A site built from β-strands and their neighbouring loops poses a problem of mixed chemistry. On the LptE family protein targeted here, charged and hydroxyl-bearing side chains lie among aliphatic ones, so a binder must cover nonpolar surface while compensating the polar groups it takes out of water. The structures and binding outcomes described here are all predictions, with no experimental measurement behind them.

The target sequence is: MLKKSLILFIGVFLSLASCKVNYSFTGAQTGTAKTVSISYFTNIAPLNNPSLSQLFTEKLKDKFVRETPLKLIDDNGDMRLSGRIIDYTVSPVAIQQNVTAAQNRLTITIQVKFVNITDSKYDFEKSFSNFEDFDATKSLSAVEGDLVNAICDKIVQNIFNDAVINW

The starting binder, a nanobody, is: QVQLVESGGGLVQAGGSLRLSCVVSGSVSNIIIVGWYRQAPGKQRELVAAIWSSGSTEYVDSVKGRFTISKDNAKKTVYLQMNSLKPEDTADYFCNLWSEDRPNEPVWGQGTQVTVSS

Predicted complex (target, then binder):
Amino acid sequence: MLKKSLILFIGVFLSLASCKVNYSFTGAQTGTAKTVSISYFTNIAPLNNPSLSQLFTEKLKDKFVRETPLKLIDDNGDMRLSGRIIDYTVSPVAIQQNVTAAQNRLTITIQVKFVNITDSKYDFEKSFSNFEDFDATKSLSAVEGDLVNAICDKIVQNIFNDAVINW
Amino acid sequence: QVQLVESGGGLVQAGGSLRLSCVVSGSVSNIIIVGWYRQAPGKQRELVAAIWSSGSTEYVDSVKGRFTISKDNAKKTVYLQMNSLKPEDTADYFCNLWSEDRPNEPVWGQGTQVTVSS
Repeated sequence: MLKKSLILFIGVFLSLASCKVNYSFTGAQTGTAKTVSISYFTNIAPLNNPSLSQLFTEKLKDKFVRETPLKLIDDNGDMRLSGRIIDYTVSPVAIQQNVTAAQNRLTITIQVKFVNITDSKYDFEKSFSNFEDFDATKSLSAVEGDLVNAICDKIVQNIFNDAVINW
Repeated sequence: QVQLVESGGGLVQAGGSLRLSCVVSGSVSNIIIVGWYRQAPGKQRELVAAIWSSGSTEYVDSVKGRFTISKDNAKKTVYLQMNSLKPEDTADYFCNLWSEDRPNEPVWGQGTQVTVSS
């Protein structure tokens, strides 16, 4: 009786661990698609960061290369991503009672078109936006590199989720 | 060789309405999105509304429920219907086009001024 109860208890723990591990490993859902093409993301935001277009485009390419079986090609992939960076804005953040320093927020917004020619039900056209807060006593130029990297990583993940995870 | 021409701006009292037009002329194929942007004096240009080729629309929060973007493909025209106008809507309004045949070169119009008096 104790051995049977222990086996059932271990089985429940293994099931919970498998669910947690499955959530940690995101398997890309690529169906019959073999290739992906990712166009250059032009920056039309008024506060222009000259490296942002290249940085974001390369991060998006790297995400698909590292985390899918798709072959990256220059044009006309089975999956196709294109977009434009349309907002790059710093704004003040309201001070909360448990925060002693004023904060600013850098926000980036990107318009994205995704096409899967093998299954059009996964196509989308939408804007993706994300942000990072920083100490208001610092100039944007002092912290910009780290903020932009963090924001772009979050936006790339959001696009990736909608394209190949959240089916 | 594509051009965007905005029209329909003007002076209007608060609470009033205007309809802006953006006419696309010249050779362009496979338009992806047309957007309306605005720039008030001393401020950054901001998105107001956008319409995708699919017909899907997006709005900045400050204009939701007051502004409506629409298109007429036969006339190659995108409209912005602006209702319940407020003094903070005062700006120069521009349209912008993104197309598959010119993916790296955004196309802007020259703008039309909207002034909302209190």

Numbering is sequential along each chain and follows no antibody scheme. At the outset, the binder's CDR2 lies against target residues Gln111, Val112 and Glu125 to Ser127. Its CDR3 reaches Thr42, Ile44, Ser82 to Arg84 and Lys113, while its framework meets the target loop at Ile44 and Pro46. Each mutant is compared with the parent sequence, meaning the best design up to that point.

The Glu58Ile mutant is thought to be far less able to bind the target. In the parent, this CDR2 glutamate hydrogen-bonds to both the backbone and the side chain of target Ser127. An isoleucine side chain can make neither bond, which may explain why no reliable binding mode emerges.

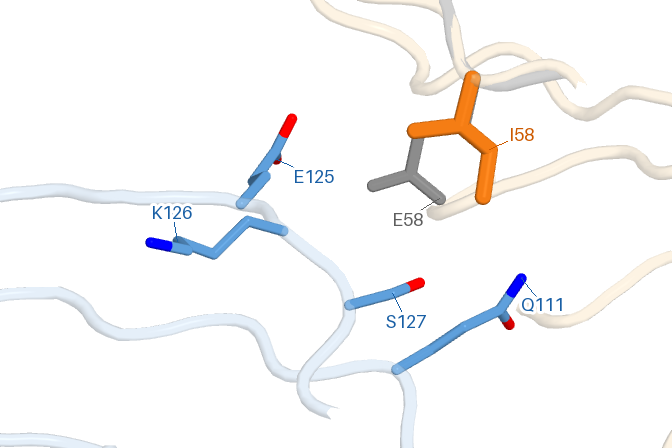
Glu58Ile is overlaid on the parent pose near target Gln111 and Glu125 to Ser127, with the old side chain gray, the new one orange and target residues blue. Dashes in these pictures mark polar contacts in a single prediction; the text goes by what most predictions agree on, which may be fewer bonds.

With Pro106Gly, the binder is expected to bind much less tightly. The CDR3 proline rests against target Ile44, whereas the mutant cannot be placed with confidence. Glycine removes nonpolar surface and frees the backbone, and either change could be responsible.

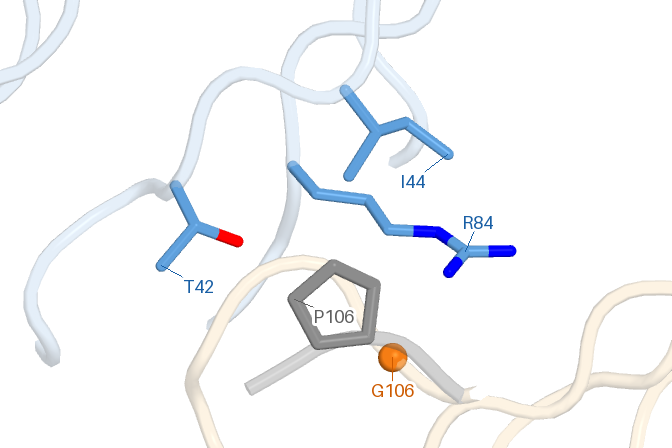
Pro106Gly is shown beside target Thr42, Ile44 and Arg84.

Once Asn104Ile is introduced, the predicted interaction weakens sharply. The CDR3 asparagine hydrogen-bonds to target Thr42, and no convincing complex is found without it. The threonine hydroxyl probably needs a polar partner, which isoleucine cannot supply.

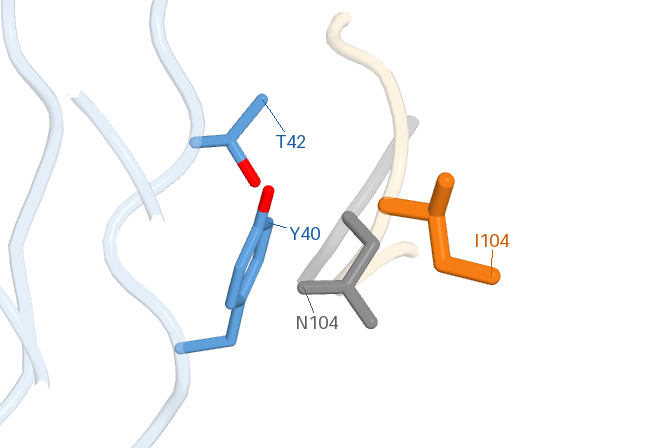
Asn104Ile is overlaid on the parent pose near target Tyr40 and Thr42.

Ser53Pro is thought to leave the nanobody much less able to bind. The CDR2 serine only grazes target Glu125, so lost contact hardly explains the mutant's lack of a defined pose. Proline may instead distort the turn that positions the binder's adjacent Trp52.

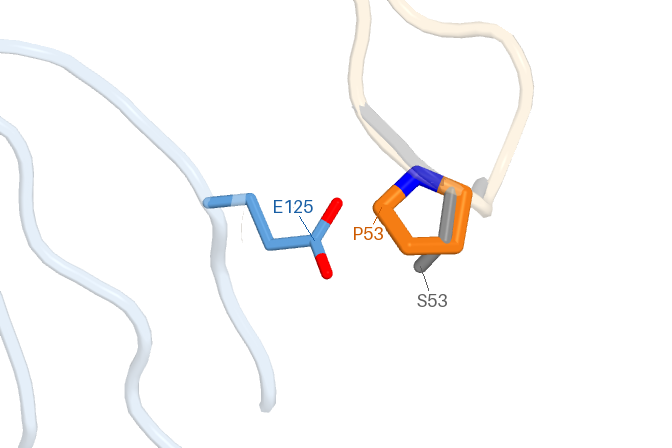
Ser53Pro is overlaid on the parent pose beside target Glu125.

With Ser54Thr/Pro106Val, the binder is expected to bind far more tightly, and this mutant becomes the parent sequence. In CDR2, the hydrogen bond from Ser54 to target Glu125 gives way to a marginal contact, while Val106 takes over proline's packing against target Ile44. Elsewhere, binder Gln44 gains contact with target Thr89, and binder Trp98 with target Lys113. These gains suggest that the interface settles differently, although neither replacement can be credited alone.

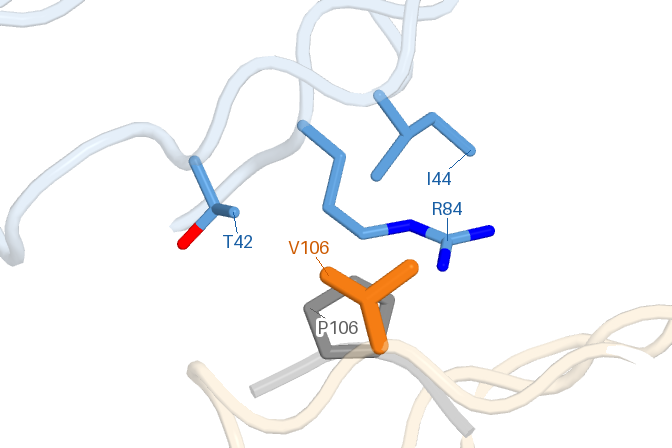
Pro106Val is shown with target Thr42, Ile44 and Arg84.

Once Trp52Ile/Ser53Thr is introduced into this new parent, the modelled interaction weakens greatly. Binder Trp52 lies across target Gln111, Glu125 and Lys126, while Ser53 merely brushes Glu125. The mutant has no dependable pose, plausibly because isoleucine cannot cover these long side chains as a broad indole ring does, though the threonine may contribute.

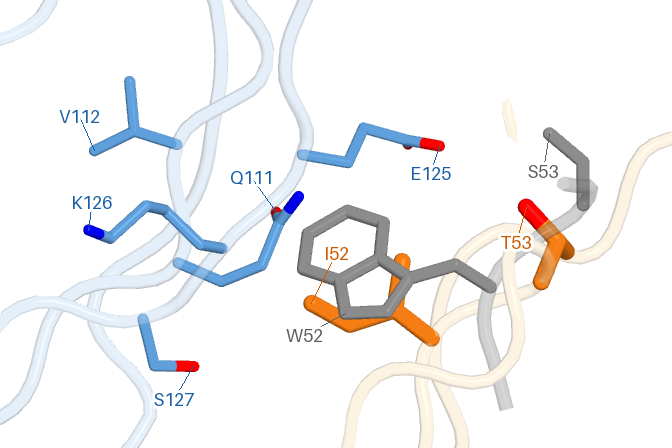
Trp52Ile/Ser53Thr is shown against target Gln111, Val112 and Glu125 to Ser127.

The Ser53Gly/Val106Met mutant is predicted to be far less able to bind. Its contacts do not explain the loss, since residue 53 still skims target Glu125 and methionine still meets target Ile44. Greater flexibility, in the glycine backbone or the methionine side chain, is one possible cost.

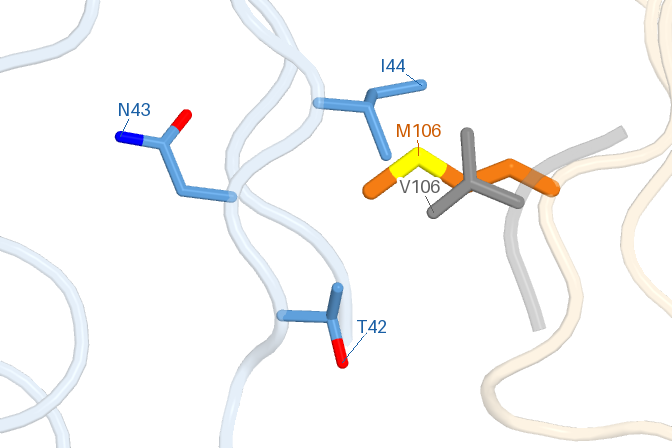
Val106Met is shown beside target Thr42, Asn43 and Ile44.

With Trp52Thr/Pro103Thr, binding is expected to be much weaker. The parent's Trp52 covers target Gln111, Glu125 and Lys126, whereas its CDR3 Pro103 has only slight contact with target Thr42. Loss of the aromatic surface is a likely reason that no clear complex forms in the model, but removing proline may also loosen CDR3.

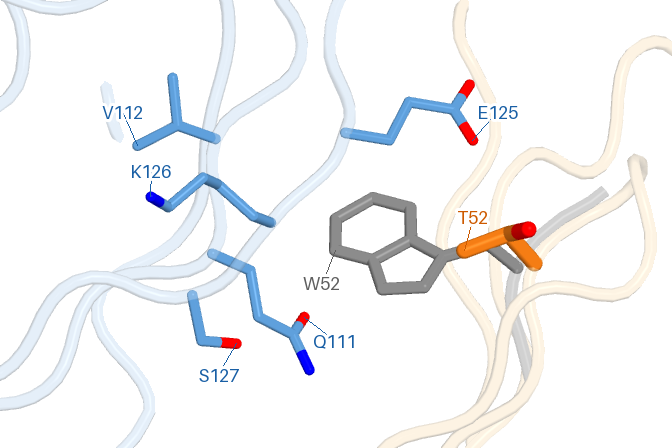
Trp52Thr is overlaid on the parent pose near target Gln111, Val112 and Glu125 to Ser127.

Once Thr54Asn/Val106Leu is introduced, the computed interaction weakens, though less drastically. Asparagine keeps the marginal contact with target Glu125 and leucine stays against target Ile44, so the contacts offer no clear cause. Compact, β-branched valine may fit better than leucine or methionine, but each comparison includes a second replacement.

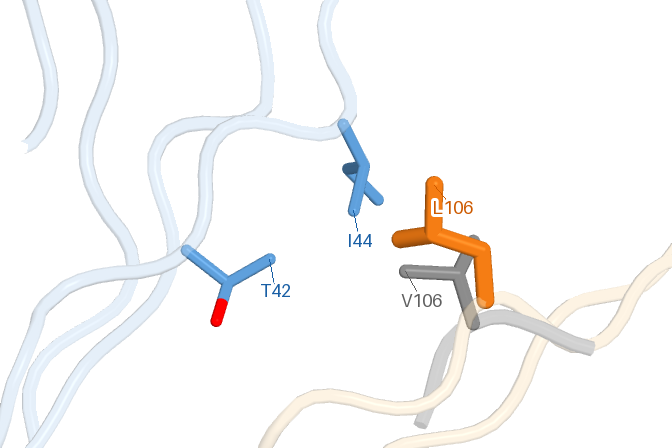
Val106Leu is shown with target Thr42 and Ile44.

Ile32Val/Pro103Ile is thought to leave the binder far less able to engage the target. In the parent, Ile32 of CDR1 leans on target Lys113 and Pro103 grazes target Thr42, while the mutant's position is uncertain. Valine may fall short of the lysine's aliphatic stem, and isoleucine lacks proline's restraint on the backbone.

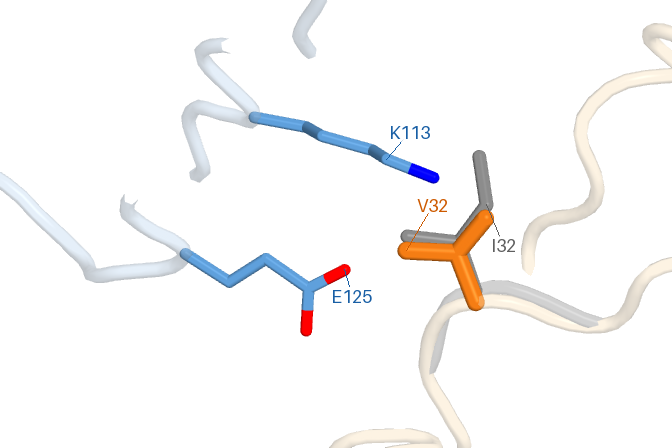
Ile32Val is overlaid on the parent pose near target Lys113 and Glu125.

With Ile32Thr/Pro103Tyr, the binder is expected to bind much less tightly. The same contacts with target Lys113 and Thr42 are at stake, and again no trustworthy pose results. Threonine puts a hydroxyl where hydrocarbon met the lysine, and tyrosine adds considerable bulk to CDR3, so either could be at fault.

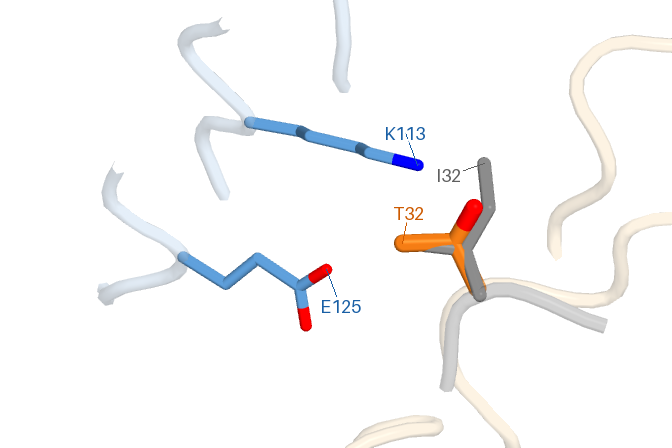
Ile32Thr is shown beside target Lys113 and Glu125.

Once Glu58Leu/Glu100Ala is introduced, the predicted interaction weakens severely. Binder Glu58 hydrogen-bonds to target Ser127, and Glu100 in CDR3 forms a salt bridge with target Lys113. Removing both carboxylates presumably releases polar anchors on two loops at once, consistent with the absence of a credible complex.

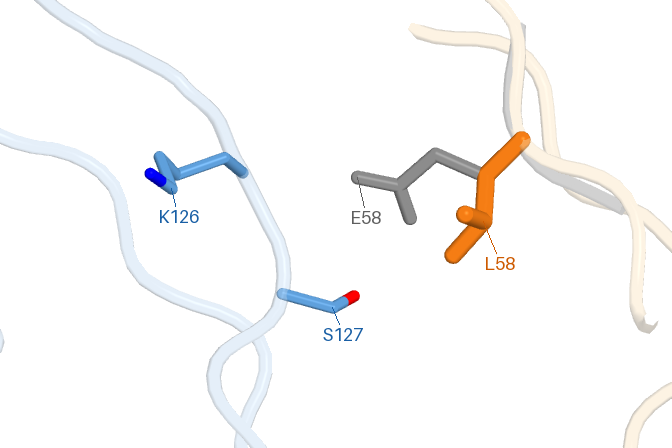
Glu58Leu is overlaid on the parent pose near target Lys126 and Ser127.

The Trp98Ala/Pro103Met mutant is thought to be much less able to bind. Trp98 in CDR3 spans target Ser82, Gly83, Arg84 and Lys113, of which alanine reaches only Arg84. Met103 takes up the contact with Ser82 and Gly83 and makes a backbone hydrogen bond to target Thr42. Binder Thr54 also gains a hydrogen bond to target Glu125, but the salt bridge from Glu100 to target Lys113 is lost. The new contacts apparently cannot make up for the missing indole and ion pair.

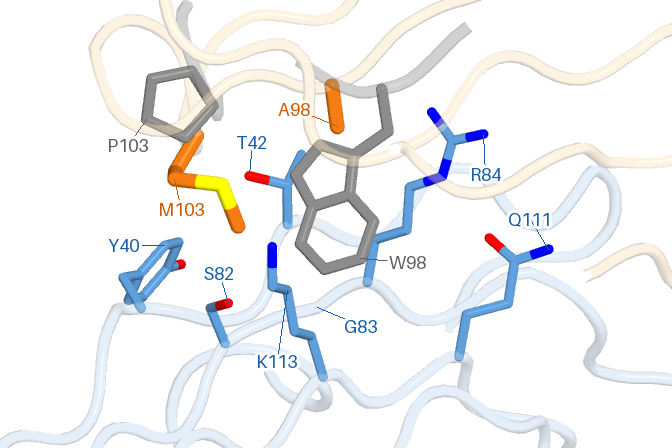
Trp98Ala/Pro103Met is shown among target Thr42, Ser82, Gly83, Arg84 and Lys113.

With Glu58Arg, far weaker binding is expected, and no reliable pose is found. Arginine is polar, but it donates hydrogen bonds where glutamate can accept them from target Ser127. Its positive charge may also be unwelcome near target Lys126.

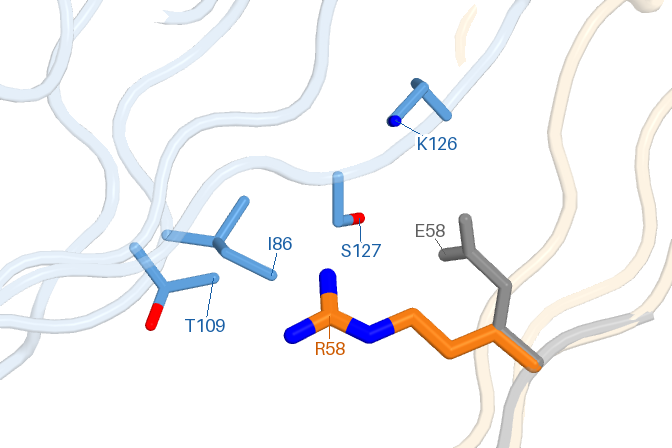
Glu58Arg is overlaid on the parent pose near target Ile86, Thr109, Lys126 and Ser127.

Once Trp52Gln is introduced, the modelled interaction weakens greatly. The ring that lay over target Gln111, Glu125 and Lys126 is gone, and with it any well-defined binding mode. This single replacement isolates the importance of Trp52, and suggests that a flat, rigid surface suits these polar residues better than a flexible amide does.

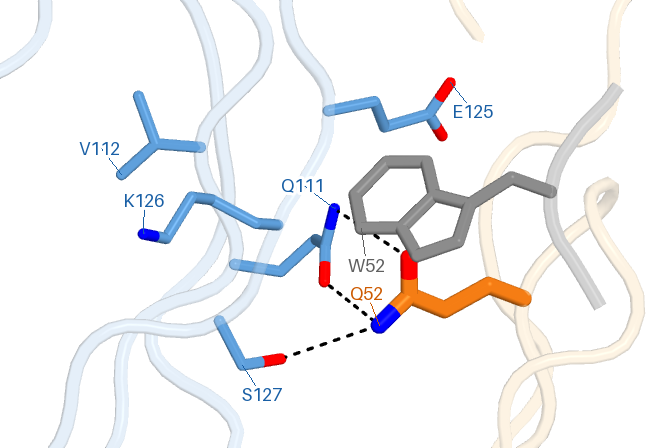
Trp52Gln is shown against target Gln111, Val112 and Glu125 to Ser127.

Glu58Phe is predicted to leave the nanobody far less able to bind. A phenyl ring cannot reproduce glutamate's hydrogen bonds to target Ser127, and the mutant finds no convincing placement. Aromatic bulk seems to be no substitute on this part of the strand.

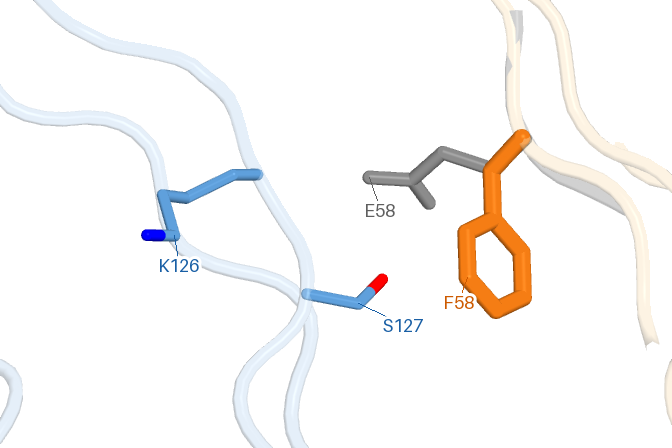
Glu58Phe is overlaid on the parent pose beside target Lys126 and Ser127.

With Ile33Val, the binder is expected to bind more tightly, and the replacement is carried into the parent sequence. Ile33 in CDR1 presses against target Gln111, whereas valine, one carbon smaller, scarcely reaches it. Reduced contact does not itself explain the gain, but the trim may relieve crowding and let neighbouring side chains settle.

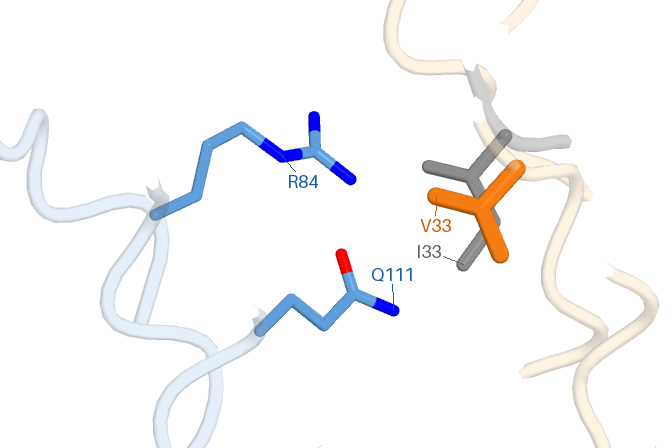
Ile33Val is shown with target Arg84 and Gln111.

Once Glu58Tyr is introduced, the predicted interaction weakens sharply. In this parent, Glu58 nestles against target Ser127 as well as hydrogen-bonding to its backbone and side chain. Tyrosine yields no dependable pose, probably because a lone hydroxyl on a long, rigid ring cannot match the geometry or charge of a carboxylate.

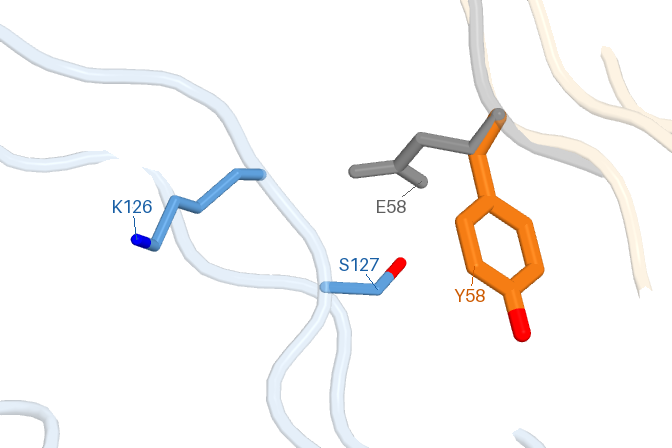
Glu58Tyr is overlaid on the parent pose near target Lys126 and Ser127.

The best design overall carries Ile33Val/Ser54Thr/Pro106Val. It is predicted to bind far better than the starting nanobody, and its interface is modelled with confidence.

Its sequence is: QVQLVESGGGLVQAGGSLRLSCVVSGSVSNIIVVGWYRQAPGKQRELVAAIWSTGSTEYVDSVKGRFTISKDNAKKTVYLQMNSLKPEDTADYFCNLWSEDRPNEVVWGQGTQVTVSS

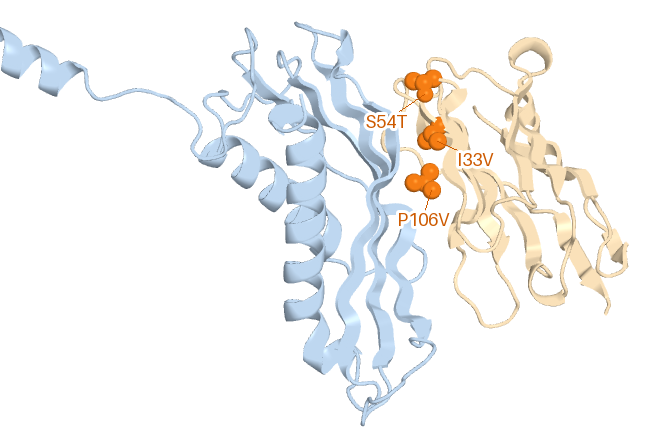
The whole final complex is shown with the target pale blue, the binder pale orange and the side chains that differ from the start as orange spheres.

The predictions favor a binder that lays two broad aromatic side chains on the target's strands and surrounds them with matched polar groups. Binder Trp52 covers target Gln111, Glu125 and Lys126, while Trp98 covers target Ser82 to Arg84, Gln111 and Lys113. Position 58 calls for glutamate opposite target Ser127, since the aliphatic, aromatic and cationic alternatives tried all fare far worse. Binder Asn104 supplies a polar partner for target Thr42, and binder Glu100 and Ile32 offer target Lys113 charge and hydrocarbon respectively, although neither of those two is varied alone. The final model also has hydrogen bonds from binder Ser53 to target Glu125, and from binder Asn96 and the Leu97 backbone to target Arg84. In the framework, Gln44 meets target Leu47 and Thr89, and the binder's own Leu47 meets target Ile86, contacts whose importance is untested.

Around this core, the predictions favor compact side chains: valine at 33 near target Gln111, and valine at 106 against target Ile44 in combination with threonine at 54. They disfavor shrinking Trp52, making the polar anchors hydrophobic, and placing proline at 53 or glycine at 106. On the less direct evidence of paired replacements, they also favor keeping Trp98 and Pro103 and avoiding longer side chains at 106.